# Mutating a nanobody against a TfoX N-terminal domain protein

The target is a TfoX N-terminal domain-containing protein from Myxococcia: MERPSPETVAYYESALPDDPRSKPGQMFGHPCAYVNGNMFFGTFAQTVVARVGTERADELAAQDLRVFVPMSGRVWKEYVQVDRDEVPVERLRVLALEALEHTASLPPKAKKKAATKKAATKKAATKKAATKR

The starting nanobody is: QVQLVETGGGLVQAGGSLRLSCAASGNTSNIYLYGWYRQAPGKQRELVAAILDGGSTVYADSVQGRFTISRDNAKNAVYLQMNSLTPEDTAVYFCNARARRSSGSSRYADYWGQGTQVTVSS

The two are predicted to dock like this:
């Protein structure tokens, strides 16, 4: 899978919401953003993807966007895929806000089996929680 | 059902300022996004600014630094402060609200106001 071009990264970054809930990360080695541990917005090759929910993704794909199908060939039903040449950045900005709001409403995704790890010990986890608070 | 009413449009000289207001009424509890859009004659409707319930905003490049979207949750109102206006800002301005159809749904309903004319003369 090709890495995003500088132009694709700039397009993505210019539409990232300035919102404290948005946290940077990676998906398939590509820049993306998370809210409550769930990815909502990111780059994929020379495109940008946004998690808007299944029904909204179907509406947008019926109009002029397309559903996201990563290299695995499986449709990621909640996501739309956006081409930089076809979608003005202003529309991408609203799509990113929608994606943030949709994805923020989902159950948080712990980075991991934190529940099992918390039953283990220690904590440094207590320090980590305090640091986050 | 949500109703949106825009006010504050009018005729203004280039370099001047206007403040648009949009009052929302009806079932406003599921609104998560307000926006201002505009449409000039012969052009498609375009985004001007949008604001989430939590206060995060986005703007069109053509208005960045000149326009400010804000909201007053107690009044169910959203505002657009427009400064340094130019004739290219002449358009009908529409308030938009997006509401979830029900709590937790990914389905949305868009509501639009009737629009308010802004005319910037040189």
């Amino acid at each position: 899978m090709e890495r995003p071009s500088p132009e694709t990264v700039a397009y993505y970054e210019s539409a990232l919401p300035d919102d404290p809930r948005s946290k940077p990360g990676q998906m398939f080695g590509h820049p993306c953003a998370y809210v409550n541990g769930n990815m909502f917005f990111g780059t994929f090759a020379q495109t940008v993807v946004a998690r808007v929910g299944t029904e909204r993704a179907d509406e947008l794909a019926a109009q002029d966007l397309r559903v996201f199908v990563p290299m695995s060939g499986r449709v990621w039903k909640e996501y739309v895929q956006v081409d930089r040449d076809e979608v003005p950045v202003e529309r991408l900005r609203v799509l990113a806000l929608e994606a943030l709001e949709h994805t923020a409403s989902l159950p948080p995704k712990a980075k991991k089996k934190a529940a099992t790890k918390k039953a283990a010990t220690k904590k440094a986890a207590t320090k980590k929680a305090a640091t986050k608070r | 059902q949500v109703q949106l009413v825009e006010t504050g449009g009018g005729l203004v000289q280039a370099g001047g300022s206007l403040r648009l207001s949009c009052a929302a009424s009806g079932n406003t509890s599921n609104i998560y996004l307000y926006g201002w859009y505009r449409q000039a004659p012969g052009k498609q409707r375009e985004l001007v600014a949008a604001i989430l319930d939590g206060g995060s905003t986005v703007y069109a490049d053509s208005v960045q630094g000149r326009f400010t979207i804000s909201r007053d949750n107690a009044k169910n109102a959203v505002y657009l402060q427009m400064n340094s206006l130019t004739p290219e800002d002449t358009a009908v301005y529409f308030c938009n609200a997006r509401a979830r159809r029900s709590s937790g749904s990914s389905r949305y309903a868009d509501y639009w106001g009737q629009g308010t004319q802004v005319t910037v003369s040189s």

The site is mostly helical, with acidic target residues (Glu55, Glu59, Glu90, Glu98, Glu101) and basic ones (Arg56, Arg93) around hydrophobic Val94 and Leu97. The nanobody meets it with all three CDR loops and some framework. Numbering is sequential along each chain, not by an antibody scheme. Every structure and outcome here is computed, and none is measured.

## 1. Tyr32 to Leu

Mutating Tyr32 to Leu in CDR1 is predicted to improve binding. The tyrosine hydrogen-bonds to target Glu98 and lies against Glu101, whereas leucine packs against both, so nonpolar contact with their carbon stems seems sufficient. Binder Ser106 gains a backbone hydrogen bond with target Arg56, while binder Arg100 loses its salt bridge to Glu101. Leu32 is carried forward.

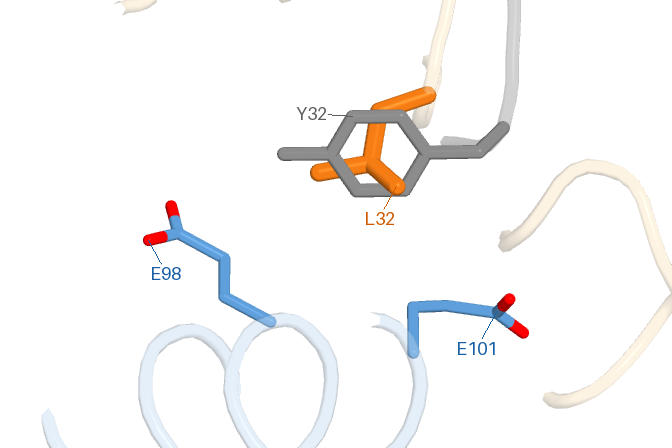
Tyr32 to Leu beside Glu98 and Glu101, with the old side chain gray, the new one orange and target residues blue. Only one of the repeated predictions is pictured each time, with dashes for its possible hydrogen bonds; only those that persist from model to model count as bonds in the text.

## 2. Leu33 to Ile, Ser106 to Ala

With Leu33 to Ile in CDR1 and Ser106 to Ala in CDR3, predicted binding is sharply reduced, and no reliable pose emerges. Leu33 only grazes target Val94 and Glu98, and Ser106 bonds to target Arg56 through backbone atoms that alanine also has. These contacts do not explain the loss.

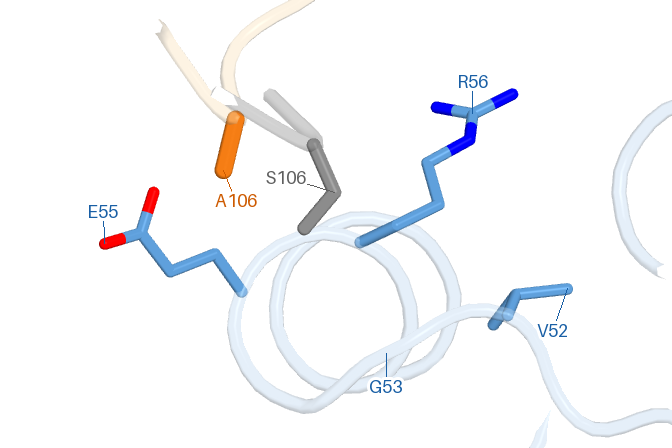
Ser106 to Ala near target Val52, Gly53, Glu55 and Arg56.

## 3. Leu33 to Tyr

Leu33 to Tyr is predicted to impair binding severely. Leucine's light touch on target Val94 and Glu98 gives way to an uncertain pose, perhaps because the larger ring is hard to accommodate.

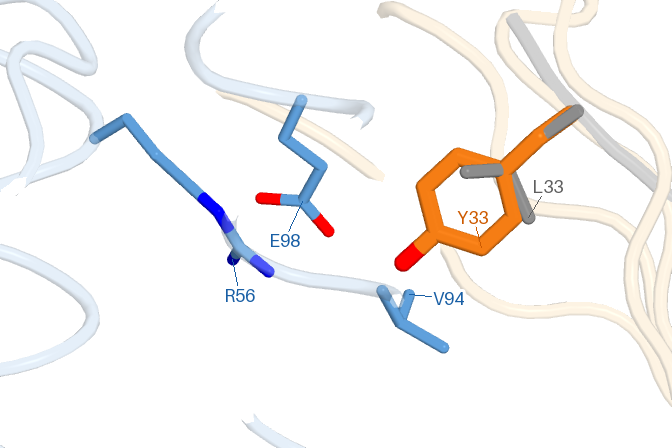
Leu33 to Tyr, laid onto the earlier pose, with target Arg56, Val94 and Glu98.

## 4. Arg101 to Tyr

Predicted binding is reduced by Arg101 to Tyr in CDR3. The arginine forms a salt bridge with target Glu59, while the neutral tyrosine finds no lasting contact. Binder Arg107 also stops packing on Glu59, so a looser hold on this acid is the likely cost.

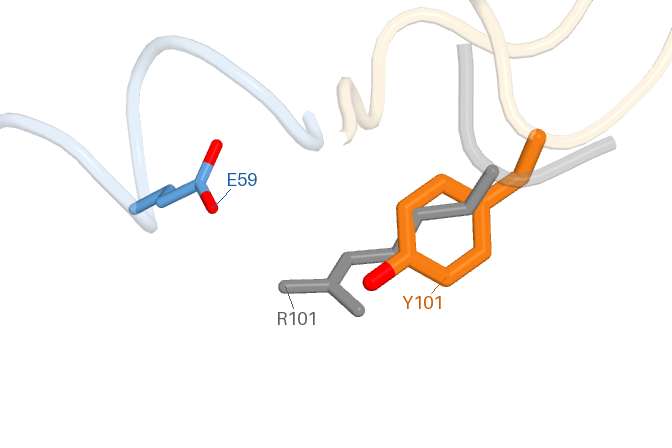
Arg101 to Tyr near target Glu59.

## 5. Ser106 to Ala, Tyr108 to Arg

Together, Ser106 to Ala and Tyr108 to Arg are predicted to impair binding greatly, and the nanobody cannot be placed reliably. Tyr108 packs on target Arg56 and Glu98, and its backbone bonds to Glu59. An arginine there might be repelled by Arg56, but the Ser106 mutation could also contribute.

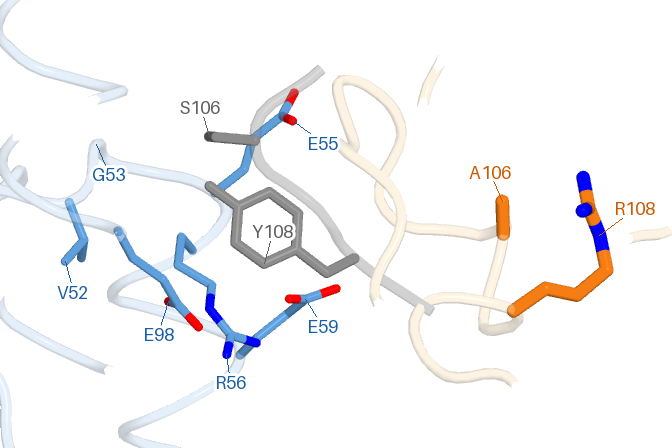
Ser106 to Ala and Tyr108 to Arg, laid onto the earlier pose, near target Glu55, Arg56, Glu59 and Glu98.

## 6. Val58 to Ile, Tyr59 to Arg

In CDR2, Val58 to Ile with Tyr59 to Arg leaves predicted binding much reduced and the pose unresolved. Val58 rests on target Arg93 and Leu97, and the Tyr59 backbone bonds to Arg93. Extra bulk or positive charge near Arg93 could be responsible.

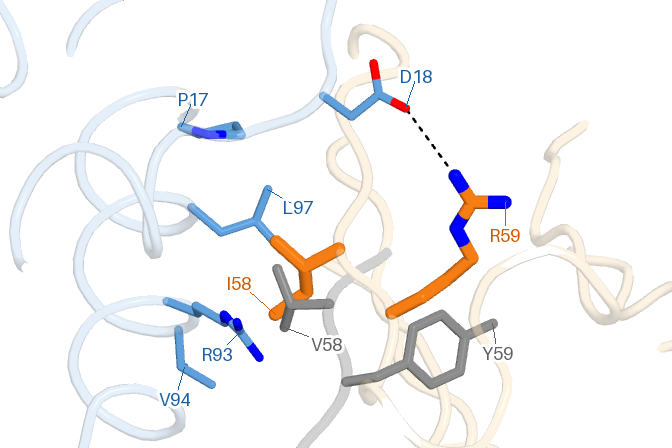
Val58 to Ile and Tyr59 to Arg near target Arg93, Val94 and Leu97.

## 7. Ser56 to Arg, Arg107 to Tyr

The mutant combining Ser56 to Arg and Arg107 to Tyr shows a steep fall in predicted binding, with no dependable pose. In CDR2, Ser56 hydrogen-bonds to target Asp19. In CDR3, Arg107 lies along target Glu55 and forms a salt bridge with Glu59. Crowding at the first position and lost charge at the second are both plausible causes.

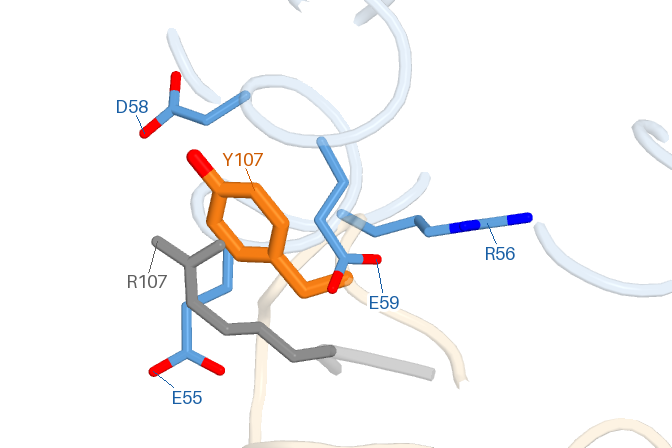
Arg107 to Tyr, laid onto the earlier pose, with target Glu55, Arg56, Asp58 and Glu59.

## 8. Ser56 to Asp, Ser105 to Arg

Ser56 to Asp plus Ser105 to Arg is predicted to impair binding heavily. The serines hydrogen-bond to target Asp19 and Glu55, respectively, and the mutant has no trustworthy pose. Aspartate may repel Asp19, or arginine may be too long for its place in CDR3.

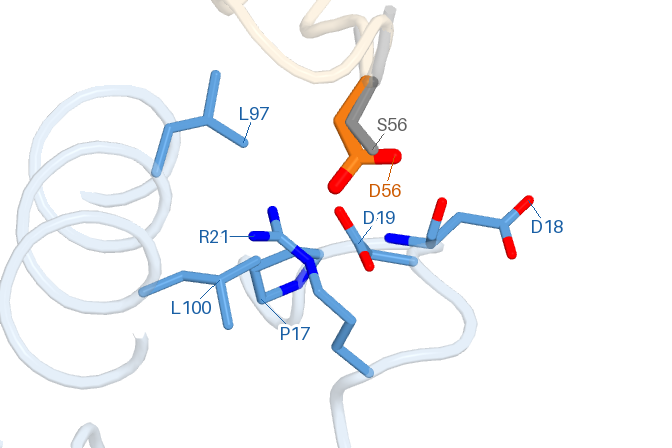
Ser56 to Asp, laid onto the earlier pose, near target Asp18, Asp19, Arg21 and Leu97.

## 9. Tyr59 to Leu, Tyr108 to His

Predicted binding is greatly reduced with Tyr59 to Leu and Tyr108 to His, and the pose is uncertain. The smaller histidine may cover target Arg56 and Glu98 less well. Tyr59 reaches target Arg93 through its backbone, so any effect of leucine may be indirect.

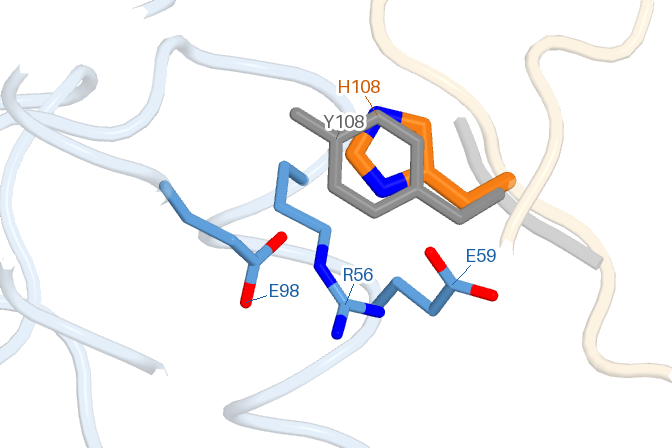
Tyr108 to His near target Arg56, Glu59 and Glu98.

## 10. Leu52 to Asp

Leu52 to Asp in CDR2 is predicted to impair binding drastically, leaving no credible pose. Leucine packs on target Leu97 and Glu101. Aspartate probably sacrifices that nonpolar contact while bringing negative charge toward an acid.

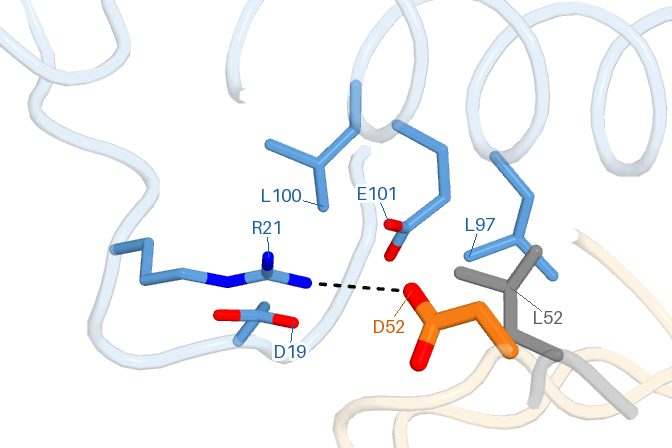
Leu52 to Asp near target Asp19, Leu97, Leu100 and Glu101.

## 11. Leu52 to Phe, Arg101 to Tyr

With Leu52 to Phe and Arg101 to Tyr, predicted binding is improved. Where leucine meets target Leu97 and Glu101, the phenyl ring spreads over Val94, Leu97 and Glu98. Binder Ser56 shifts from Asp19 to Leu97, and binder Val58 from Leu97 to Val94.

Tyr101 again gives up the Glu59 salt bridge. Since that mutation alone is unfavorable, the gain likely comes from Phe52 covering the hydrophobic patch. Both mutations are carried forward.

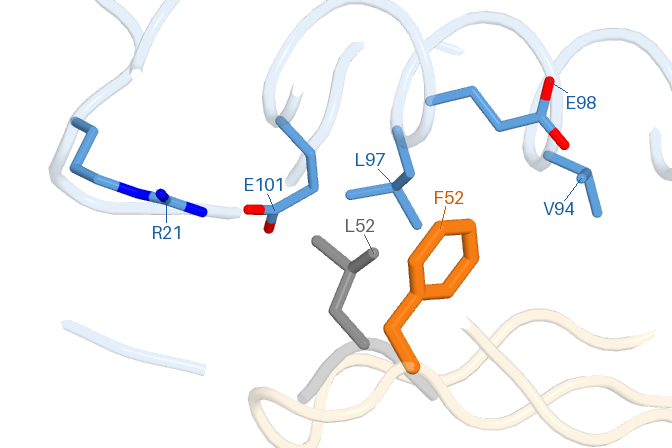
Leu52 to Phe near target Val94, Leu97, Glu98 and Glu101.

## 12. Phe52 to Tyr, Ser106 to His

Phe52 to Tyr with Ser106 to His is predicted to impair binding severely, and no clear pose remains. A hydroxyl may be costly to bury against target Val94 and Leu97. Alternatively, histidine may disturb the backbone bonds that Ser106 makes with target Glu55 and Arg56.

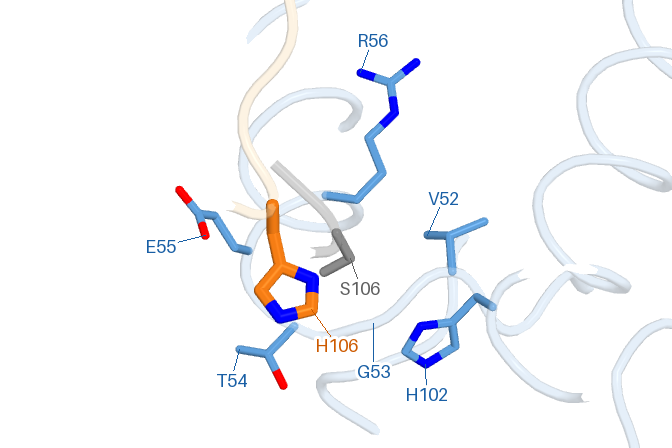
Ser106 to His near target Gly53, Thr54, Glu55 and Arg56.

## 13. Gly54 to Thr, Thr57 to Met

Two CDR2 mutations, Gly54 to Thr and Thr57 to Met, are predicted to improve binding. Neither original residue holds a steady contact. The new Thr54 just brushes target Glu101, Met57 makes no lasting contact, and binder Leu32 leaves Glu101. The contacts do not account for the gain. This mutant becomes the best design so far.

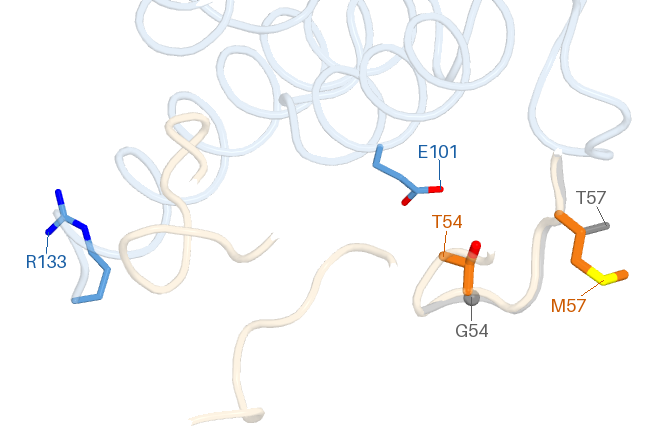
Gly54 to Thr and Thr57 to Met with target Glu101 and Arg133.

## 14. Ser29 to Ala, Tyr108 to Asn

Predicted binding is reduced by Ser29 to Ala with Tyr108 to Asn. Position 29, in CDR1, has no steady contact either way. Asn108 only skims target Glu59, losing the tyrosine's backbone bond to it and its packing on Arg56 and Glu98. Binder Arg98 takes over that packing, but binder Tyr59 loses its bond to target Arg93. Removing the ring may contribute, though it is not tested alone.

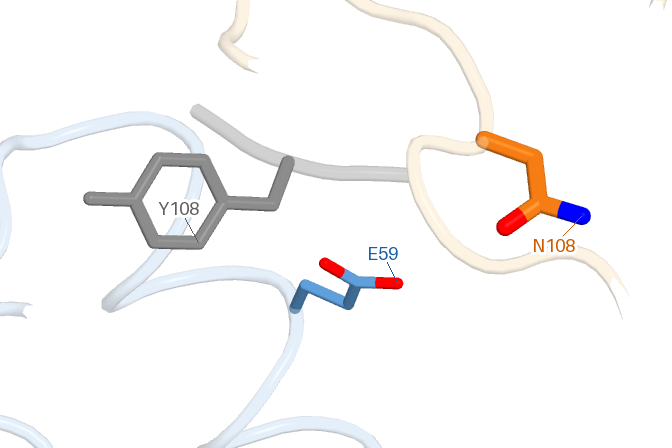
Tyr108 to Asn near target Glu59, with the old binder laid onto the new pose.

## 15. Leu33 to Tyr

On the best design so far, Leu33 to Tyr is predicted to impair binding. Tyrosine turns a glancing contact into packing on target Val94 and Glu98, with a hydrogen bond to Glu98. However, binder Ser105 loses its bond to target Glu55, Ser106 loses its bond to target Arg56, and binder Asp53 nears the like-charged Glu101. The ring seems to gain contacts at the expense of the fit elsewhere.

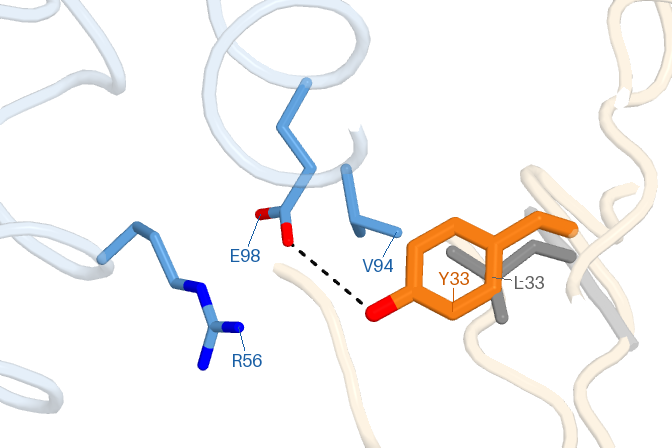
Leu33 to Tyr with target Arg56, Val94 and Glu98.

## 16. Ser56 to Thr, Arg98 to Ala

Combining Ser56 to Thr and Arg98 to Ala leaves predicted binding far lower and the pose in doubt. Alanine cannot keep the salt bridge from CDR3 to target Glu98, which may matter more than relieving repulsion from target Arg56. Threonine's extra methyl could also crowd target Leu97, where Ser56 rests.

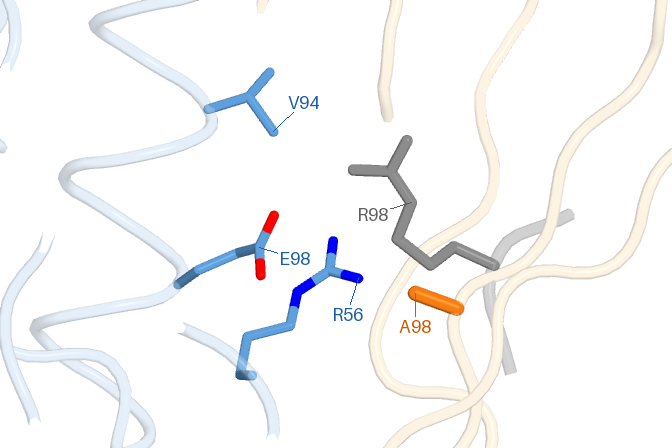
Arg98 to Ala near target Arg56, Val94 and Glu98.

## 17. Leu33 to Tyr, Tyr108 to Asn

With Leu33 to Tyr and Tyr108 to Asn, predicted binding is essentially unchanged. Tyr33 again packs on target Val94 and Glu98 and hydrogen-bonds to Glu98, while Asn108 only skims Glu59. Binder Arg98 moves its salt bridge from Glu98 to Glu59. Shrinking residue 108 may make room for Tyr33, as both tyrosines reach Glu98. The pair is not kept.

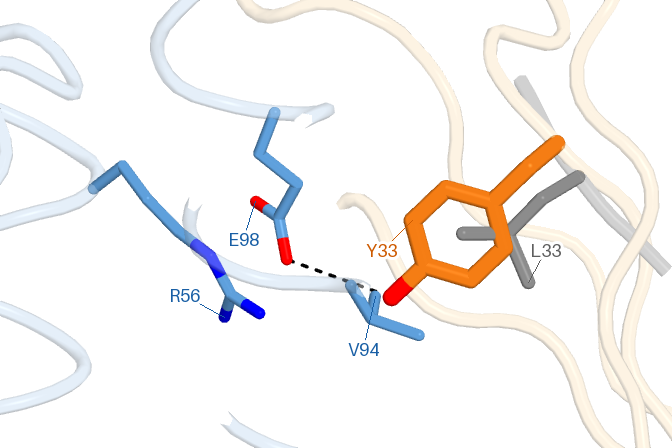
Leu33 to Tyr near target Arg56, Val94 and Glu98.

## The final design and what the target wants

The best design overall is mutant 13, carrying Leu32, Phe52, Thr54, Met57 and Tyr101. Its predicted binding is far better than the starting nanobody's, and its interface is modelled with confidence.

Its sequence is: QVQLVETGGGLVQAGGSLRLSCAASGNTSNILLYGWYRQAPGKQRELVAAIFDTGSMVYADSVQGRFTISRDNAKNAVYLQMNSLTPEDTAVYFCNARARYSSGSSRYADYWGQGTQVTVSS

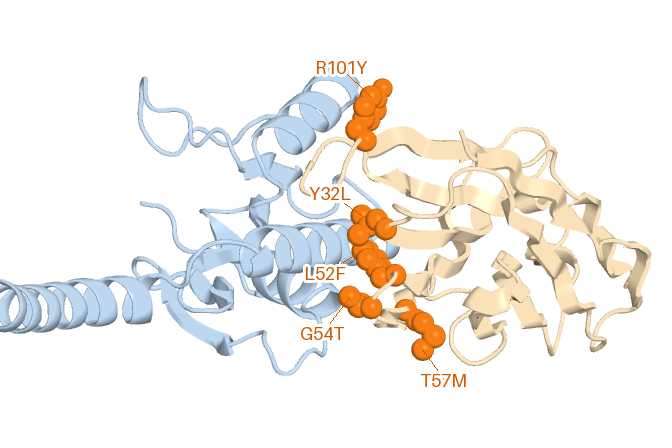
The final complex, with the target pale blue, the binder pale orange and side chains that differ from the start as orange spheres.

The predictions favor nonpolar cover for target Val94, Leu97 and the stem of Glu98, supplied by binder Phe52, Val58 and Leu32. Around this core, the modelled interface pairs binder Arg98 with target Glu98 and binder Asp61 with target Arg93, which also bonds to the Tyr59 backbone. In CDR3, small polar Ser105, the Ser106 backbone, long Arg107 and aromatic Tyr108 hold target Glu55, Arg56 and Glu59. Support for these residues comes from contacts and paired mutations, so their individual importance is uncertain.

The predictions argue against an acid at binder position 52, and against tyrosine at 33 while Tyr108 remains. Every mutant that replaces binder Ser56 or Ser106 fares much worse, though always alongside another mutation. Overall, they favor fitting the hydrophobic patch without disturbing CDR3, even at the price of a peripheral salt bridge.